# Substitutions in an antibody Fv modelled against an actinomycete cupin

Target, a cupin from Actinomycetes: MATTPAIPADSIRVGDSRTLRFEGAPHGSNVSFFLVTSGPGQGPGLHRHPYDETWTILEGEATIVVGEDSFVARAGDTAVAPADAWHRFTNTGTGTLRIVCIHASPVMIQEFAEQS

Starting Fv: VH: EVKLHQSGAELVNPGASVKISCKAPGYDLTEVFLEWVKQRPGHGLEWIGEIVPLFGKANYNEKFKDKATFTADTSSNTAYMQLSSLTSDDSAVYYCAKYPFDYWGQGTTVTVSS VL: DIELTQSPSSMYASLGERVTITCKASQDVLEILNWFQQKPGKSPKTLIYHADNLADGVPSRFSGSGSGQDYSLIISSLEFEDMGIYYCLQSFRLPYTFGGGTKLELK

Predicted starting complex, target first:
């Protein structure tokens, strides 16, 4: 049986950043994810998906907002934004945040609260 | 410029069903949140629910969950709302809109005869 | 469900007048609140989305403000074409809900 080779990190890099974006559909996967690398004070604006999103913190800490709830998550922690809930996170630590943001969909669908 | 186009007016008997279409020539609706809204004279606007056509999941206002069914045909870039078991309370103008409601359909008038 | 209370329910105003319409939510909607205009026989038209973002093609005399539970739509100088019914909508929490509307008529 032929297996799919590993996908090099550089092939899914977002621009010049250390952030990776994996879209599942072209690869036969039912999930997509970002592996975000961000500095203090950085994070996505408030947004929502028609599916749930699961975060796992690999390094650092983040303040996570889901709907009306706000909490801090640190390396090793996992949190979930249910489908349709407005959510965001911010690196509120002093160092690098590394966080896996798993989308329960082969296609990434996002609606941001702030648009240009 | 970009417009959502809805199917035409419907005159239907009580107990029947009607299916309203919504599409946008030249604009891809498959990955947007597509909203459905009801307007009766004297009752303002009511949100019926939403669907993301490519994902296929619909969210319904509980008030309408036994009345409305959303579907979409991504190959034709068309969304549909079916209203079932029609009564006089279902006589209204029905709109589709693209979130954040920056594009609206022209409306479809449904009249349920007595 | 989040209830939206618009004030006033109707009003008369003169050309050139500054008009303010308010929308109070029964709970915090985190600025995910939208404003629409509807003229007789027409579809609603979006004026402001997410509290203060002016929609494309909407005249700059329209603006939105607010946070938490309290939001306002402002017309800085009323024009004849601004007559109609104005609605707010929260899209923060399902089910989305509209305000009852504000009818704006020329005095």

The site lies in the target's loops. It combines charged residues (Arg48, Glu68, Asp84, Glu111, Glu114) with nonpolar surfaces (Leu46, Pro50, Trp86, Val107, Ile109, Ala113). Binder residues are labelled VH or VL and numbered sequentially along each chain; unlabelled residues belong to the target. Each design is compared with the template, the best design up to that point. All structures and effects described here are model predictions that no experiment has verified.

## 1. VH 55, VL 32 and VL 94

Introducing VH phenylalanine 55 to leucine, VL isoleucine 32 to glutamate and VL leucine 94 to arginine sharply lowers predicted affinity. The variant has no reliable pose. In the template, VH Phe55 rests on Pro50 and Tyr51, VL Ile32 on Leu46, Trp86 and Ala113, and VL Leu94 on Asp84. Placing a charge against the nonpolar patch at VL 32 is a plausible cause.

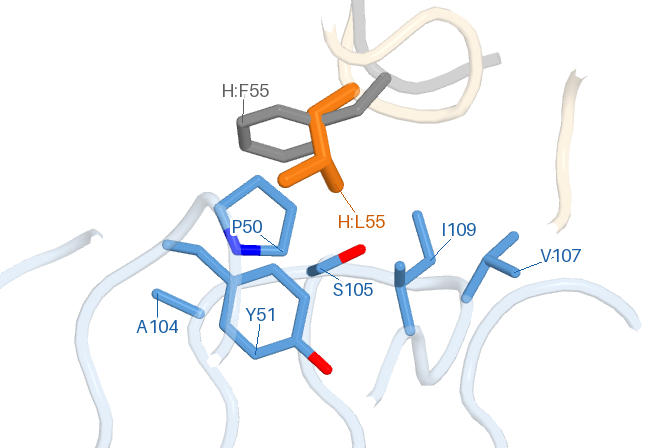
VH phenylalanine 55 to leucine, overlaid on the template pose near Pro50 and Tyr51, with the old side chain gray, the new one orange and target residues blue. Dashes in these pictures mark polar contacts in a single prediction; the description keeps to bonds found in a majority of the models.

## 2. VH 54 and VL 27

With VH leucine 54 to isoleucine and VL glutamine 27 to tryptophan, the modelled grip is much looser. VH Leu54 lies against Val107, while VL Gln27 only grazes Glu68. Branching nearer the backbone or adding a bulky ring could disturb the fit, but no dependable pose emerges to distinguish these causes.

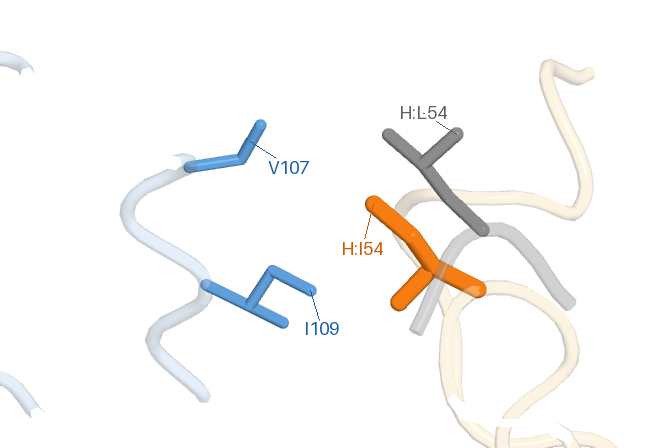
VH leucine 54 to isoleucine beside Val107 and Ile109.

## 3. VH 35 and VL 50

For VH glutamate 35 to serine with VL histidine 50 to glutamine, the predicted change in binding is a large decrease. The template's VH Glu35 forms a salt bridge with Arg48, and VL His50 contacts Ala113 and hydrogen-bonds to its backbone. The variant's placement is uncertain, but short, neutral serine cannot replace the salt bridge, which may contribute.

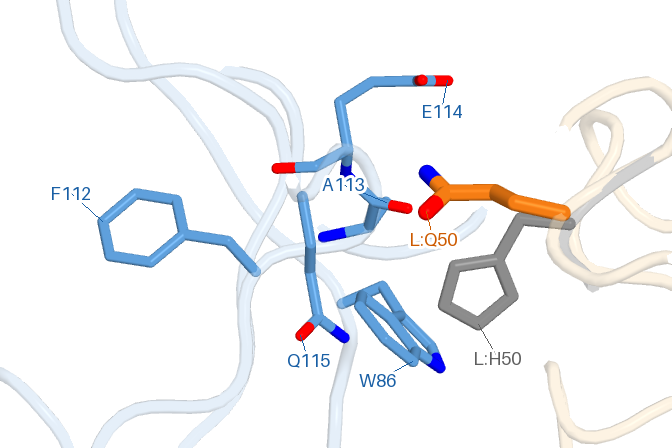
VL histidine 50 to glutamine, overlaid on the template pose near Ala113 and Glu114.

## 4. VH 33, VH 99 and VL 96

Combining VH phenylalanine 33 to tyrosine, VH tyrosine 99 to serine and VL tyrosine 96 to phenylalanine gives a higher estimated affinity. VH Tyr33 retains the ring's packing against Arg48, His49, Pro50 and Glu111, and adds hydrogen bonds to Asp84 and the His49 backbone. VH Ser99 gives up contact with Trp86 but hydrogen-bonds to Glu111. VL Phe96 packs against Arg48 in place of hydrogen-bonding to it.

The new polar contacts may explain the gain, although no substitution is isolated. This design becomes the template.

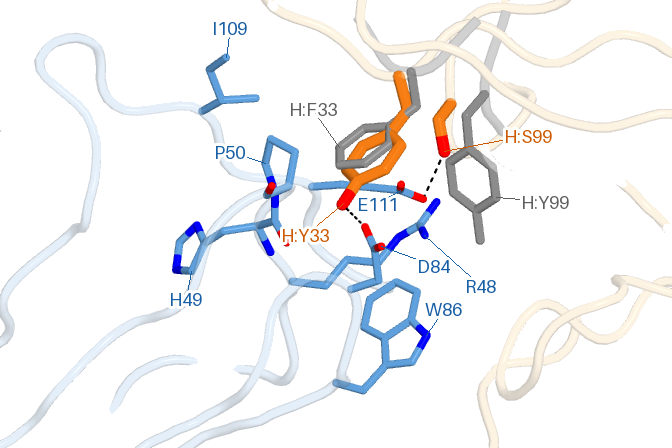
VH phenylalanine 33 to tyrosine and VH tyrosine 99 to serine among Arg48, His49, Asp84 and Glu111.

## 5. VH 33 and VL 28

Introducing VH tyrosine 33 to aspartate and VL aspartate 28 to tyrosine greatly reduces predicted affinity. The model finds no convincing pose. Aspartate at VH 33 removes the ring and brings negative charge near Asp84 and Glu111. This seems a likelier cause than replacing VL Asp28, which scarcely reaches Glu68.

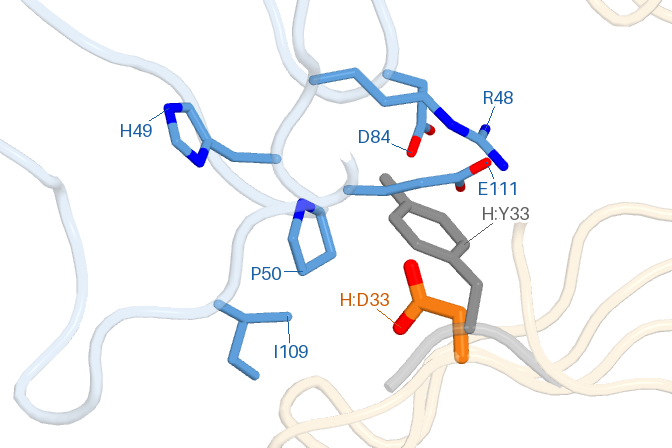
VH tyrosine 33 to aspartate, overlaid on the template pose near Arg48, Asp84 and Glu111.

## 6. VL 56 and VL 93

With VL aspartate 56 to asparagine and VL arginine 93 to glutamine, the modelled grip is about as tight as before. VL 56 loses a marginal contact with Gln115. The salt bridge from VL 93 to Glu68 becomes a hydrogen bond, and VL Gln27 also bonds to Glu68, suggesting that neutral donors suffice here. The template is unchanged.

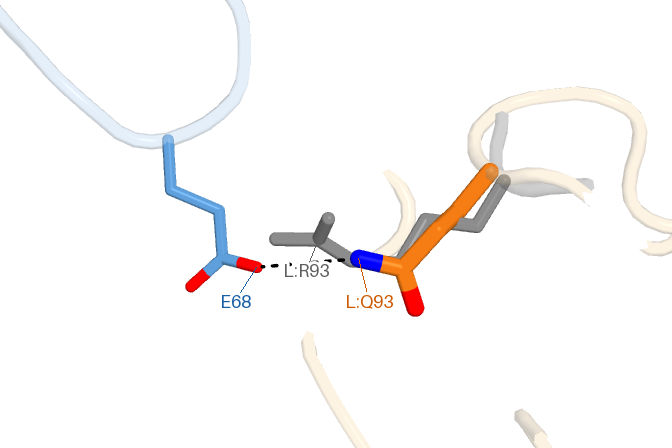
VL arginine 93 to glutamine beside Glu68.

## 7. VH 33, VH 50 and VL 49

For VH tyrosine 33 to histidine, VH glutamate 50 to aspartate and VL tyrosine 49 to valine, the computed change in binding is a steep decrease. No trustworthy pose results. Each side chain shrinks, which could weaken the packing around Pro50, the VH 50 salt bridge to Arg48, or the contact of framework residue VL 49 with Glu114 and Gln115.

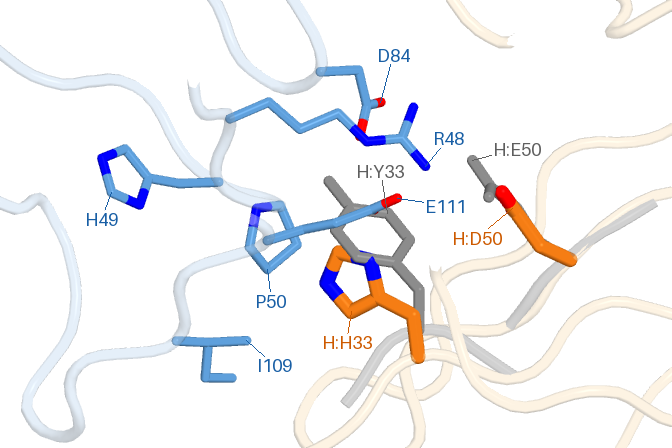
VH tyrosine 33 to histidine and VH glutamate 50 to aspartate near Arg48, Pro50 and Asp84.

## 8. VH 31, VH 99 and VL 92

The design with VH glutamate 31 to leucine, VH serine 99 to alanine and VL phenylalanine 92 to tyrosine has an estimated affinity close to the template's. VH 31 now only brushes Val107 and Ile109, and VH Ala99 touches Glu111 without a hydrogen bond. VL Tyr92 stays against Gly67 and trades a backbone hydrogen bond to Trp86 for a bond to the Glu68 backbone. These changes may be minor or may offset one another, and none is carried forward.

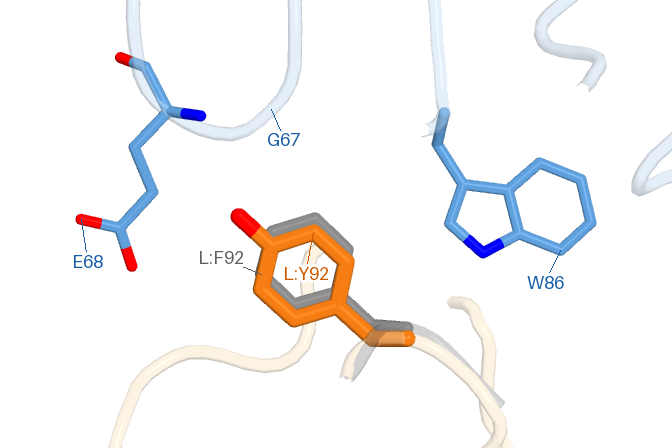
VL phenylalanine 92 to tyrosine near Gly67, Glu68 and Trp86.

## 9. VH 33, VL 91 and VL 92

Introducing VH tyrosine 33 to phenylalanine, VL serine 91 to glycine and VL phenylalanine 92 to leucine lowers predicted affinity. VH Phe33 keeps its packing but cannot hydrogen-bond to His49 or Asp84. VL Leu92 contacts Trp86 instead of Gly67 and Glu68, while VL Gly91 preserves the backbone hydrogen bond to Trp86. The loss is consistent with a useful hydroxyl at VH 33, a useful ring at VL 92, or both.

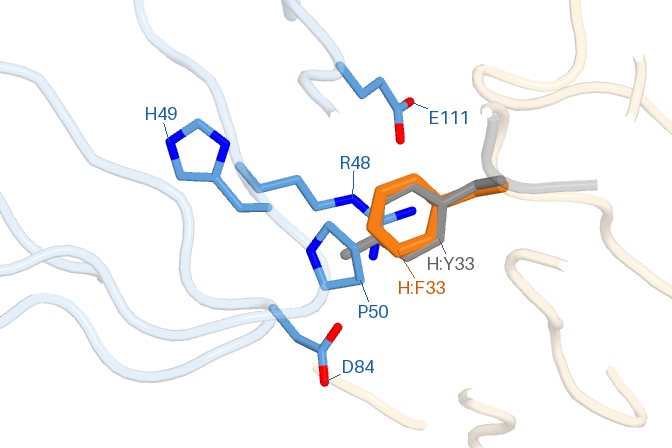
VH tyrosine 33 to phenylalanine near Arg48, His49, Pro50 and Asp84.

## 10. VH 31, VH 55 and VL 91

With VH glutamate 31 to tyrosine, VH phenylalanine 55 to leucine and VL serine 91 to glycine, the modelled grip is tighter. VH Tyr31 keeps Val107 but loses Ile109. VH Leu55 keeps Pro50 but loses Tyr51 and Ile109, which VH Leu54 now contacts. VL Gly91 still bonds to Trp86 through its backbone, and VH Glu35 no longer sits close to the like-charged Glu111.

Removing a charge beside nonpolar residues may help, but design 8 also does so without a net gain, so the cause remains unclear. This design becomes the template, and suggests that VH Leu55 and VL Gly91 need not account for the losses in designs 1 and 9.

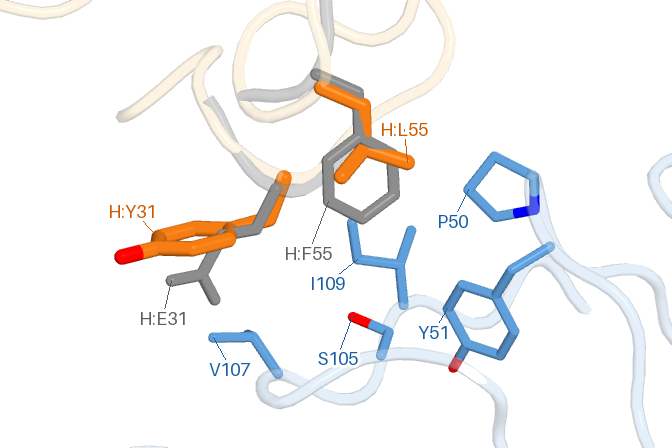
VH phenylalanine 55 to leucine and VH glutamate 31 to tyrosine near Pro50, Val107 and Ile109.

## 11. VH 52 and VL 96

For VH valine 52 to phenylalanine with VL phenylalanine 96 to tryptophan, the predicted change in binding is a large decrease. VH Phe52 keeps Pro50 and gains Ile109, which VH Leu54 loses. VL Trp96 remains against Arg48. The contacts do not explain the drop, although the larger rings may crowd the interface.

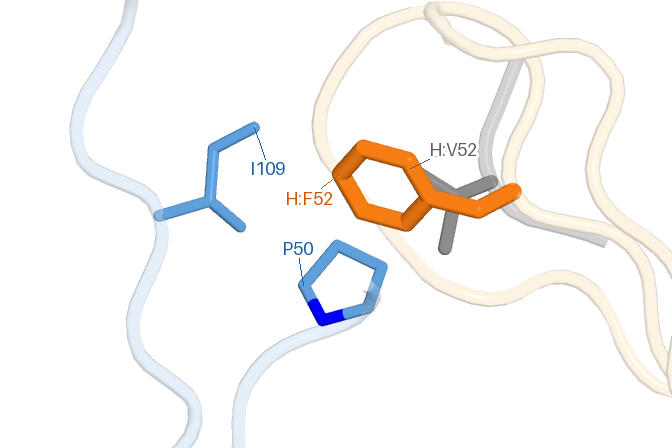
VH valine 52 to phenylalanine beside Pro50 and Ile109.

## 12. VH 33 and VH 99

Pairing VH tyrosine 33 to serine with VH serine 99 to proline gives a far lower estimated affinity. The pose is unresolved. Serine probably cannot span the surface that VH Tyr33 covers, so a hydroxyl alone seems insufficient. Proline cannot donate the hydrogen bond to Glu111 and may also distort CDR-H3.

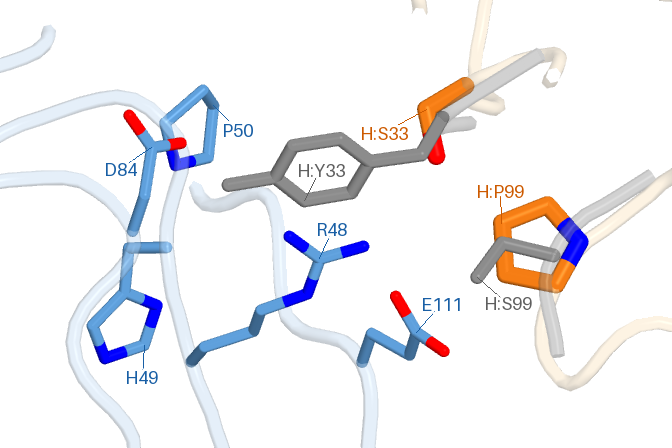
VH tyrosine 33 to serine and VH serine 99 to proline, overlaid on the template pose near Arg48, Pro50 and Glu111.

## 13. VH 31, VH 33 and VL 96

Introducing VH tyrosine 31 to arginine, VH tyrosine 33 to lysine and VL phenylalanine 96 to serine markedly lowers predicted affinity. The model cannot place the variant reliably. The substitutions remove the rings that meet Val107 and Arg48, and lysine at VH 33 may also be repelled by Arg48.

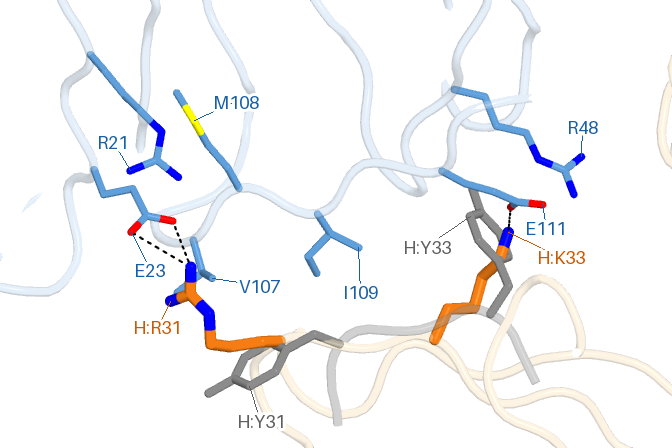
VH tyrosine 33 to lysine and VH tyrosine 31 to arginine near Arg48, Val107 and Glu111.

## 14. VH 30 and VL 32

With VH threonine 30 to asparagine and VL isoleucine 32 to leucine, the modelled grip is tighter. VH 30 has no persistent target contact before or after, and VL Leu32 meets the same Leu46, Trp86 and Ala113 patch. Elsewhere, VH Val52 and VH Leu55 gain contact with Ile109, and VH Ser99 hydrogen-bonds to Arg48. A subtle reseating of the Fv may be responsible, though neither substitution can be credited alone. This design becomes the template.

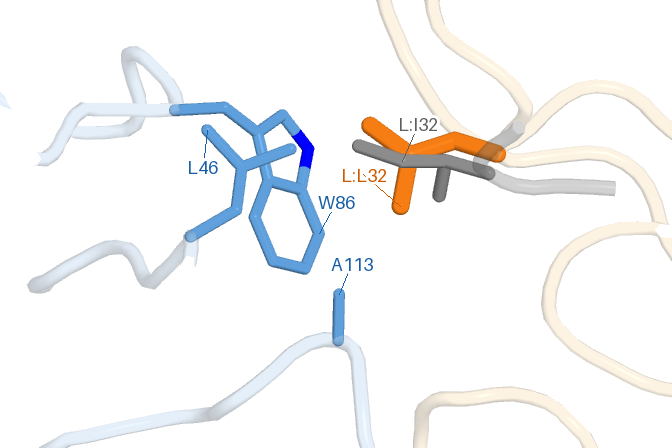
VL isoleucine 32 to leucine against Leu46, Trp86 and Ala113.

## 15. VH 52 and VL 32

For VH valine 52 to methionine with VL leucine 32 to tyrosine, the computed change in binding is a large decrease. No credible pose is found. VH Val52 fits against Pro50 and Ile109, and VL Leu32 against Leu46, Trp86 and Ala113. Both replacements are larger and may overfill these spaces.

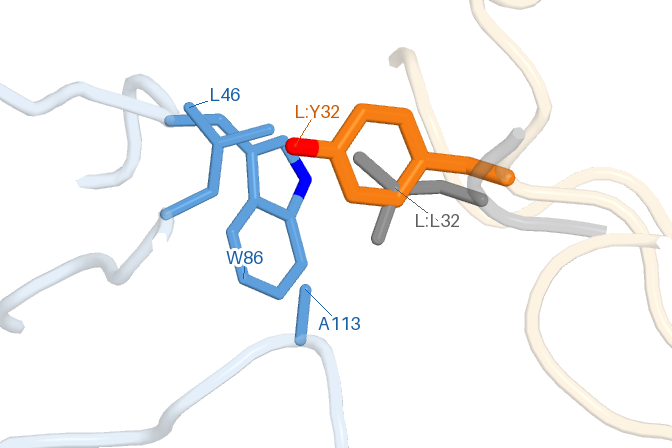
VL leucine 32 to tyrosine near Leu46, Trp86 and Ala113.

## Final design and target preferences

Design 14 is the best overall, with a confidently modelled interface and a predicted affinity far above the starting Fv's. It carries VH Asn30, Tyr31, Tyr33, Leu55 and Ser99, together with VL Leu32, Gly91 and Phe96.

Final Fv: VH: EVKLHQSGAELVNPGASVKISCKAPGYDLNYVYLEWVKQRPGHGLEWIGEIVPLLGKANYNEKFKDKATFTADTSSNTAYMQLSSLTSDDSAVYYCAKSPFDYWGQGTTVTVSS VL: DIELTQSPSSMYASLGERVTITCKASQDVLELLNWFQQKPGKSPKTLIYHADNLADGVPSRFSGSGSGQDYSLIISSLEFEDMGIYYCLQGFRLPFTFGGGTKLELK

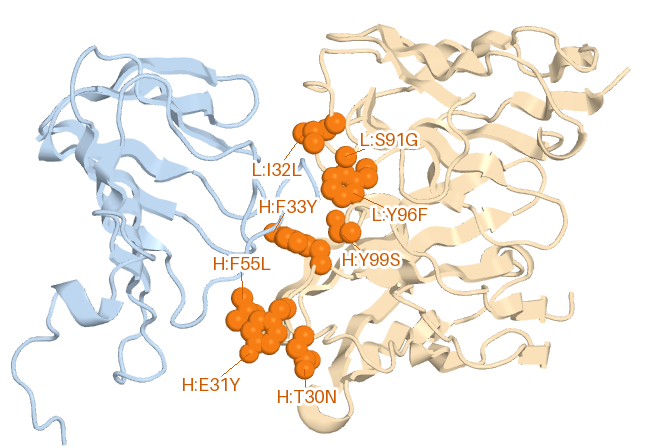
The final complex, with the target pale blue, the binder pale orange and side chains that differ from the start as orange spheres.

The predictions favor an interface built around Arg48, with glutamates at VH 35 and VH 50 for salt bridges and phenylalanine at VL 96 for packing. Beside them, tyrosine at VH 33 both packs and hydrogen-bonds, while VH Lys57 and VH Asn59 engage Asp84. A small residue such as serine suits VH 99, next to Glu111.

On the nonpolar surfaces, the model favors valine at VH 52, leucines at VH 54 and VH 55, and tyrosine at VH 31, together covering Pro50, Val107 and Ile109. Leucine at VL 32 suits the Trp86 patch, with a backbone hydrogen bond from VL 91 and an aromatic ring at VL 92 nearby. At the edges, Glu68 appears to accept a charged or neutral donor at VL 93, and VL His50 and VL Asn53 hydrogen-bond to Glu114.

Because substitutions are tested in groups, the cautions are inferences. The predictions argue against small or charged residues at VH 33, shortening the glutamates that reach Arg48, charge at VL 32, and extra bulk at VH 52, VL 32 or VL 96.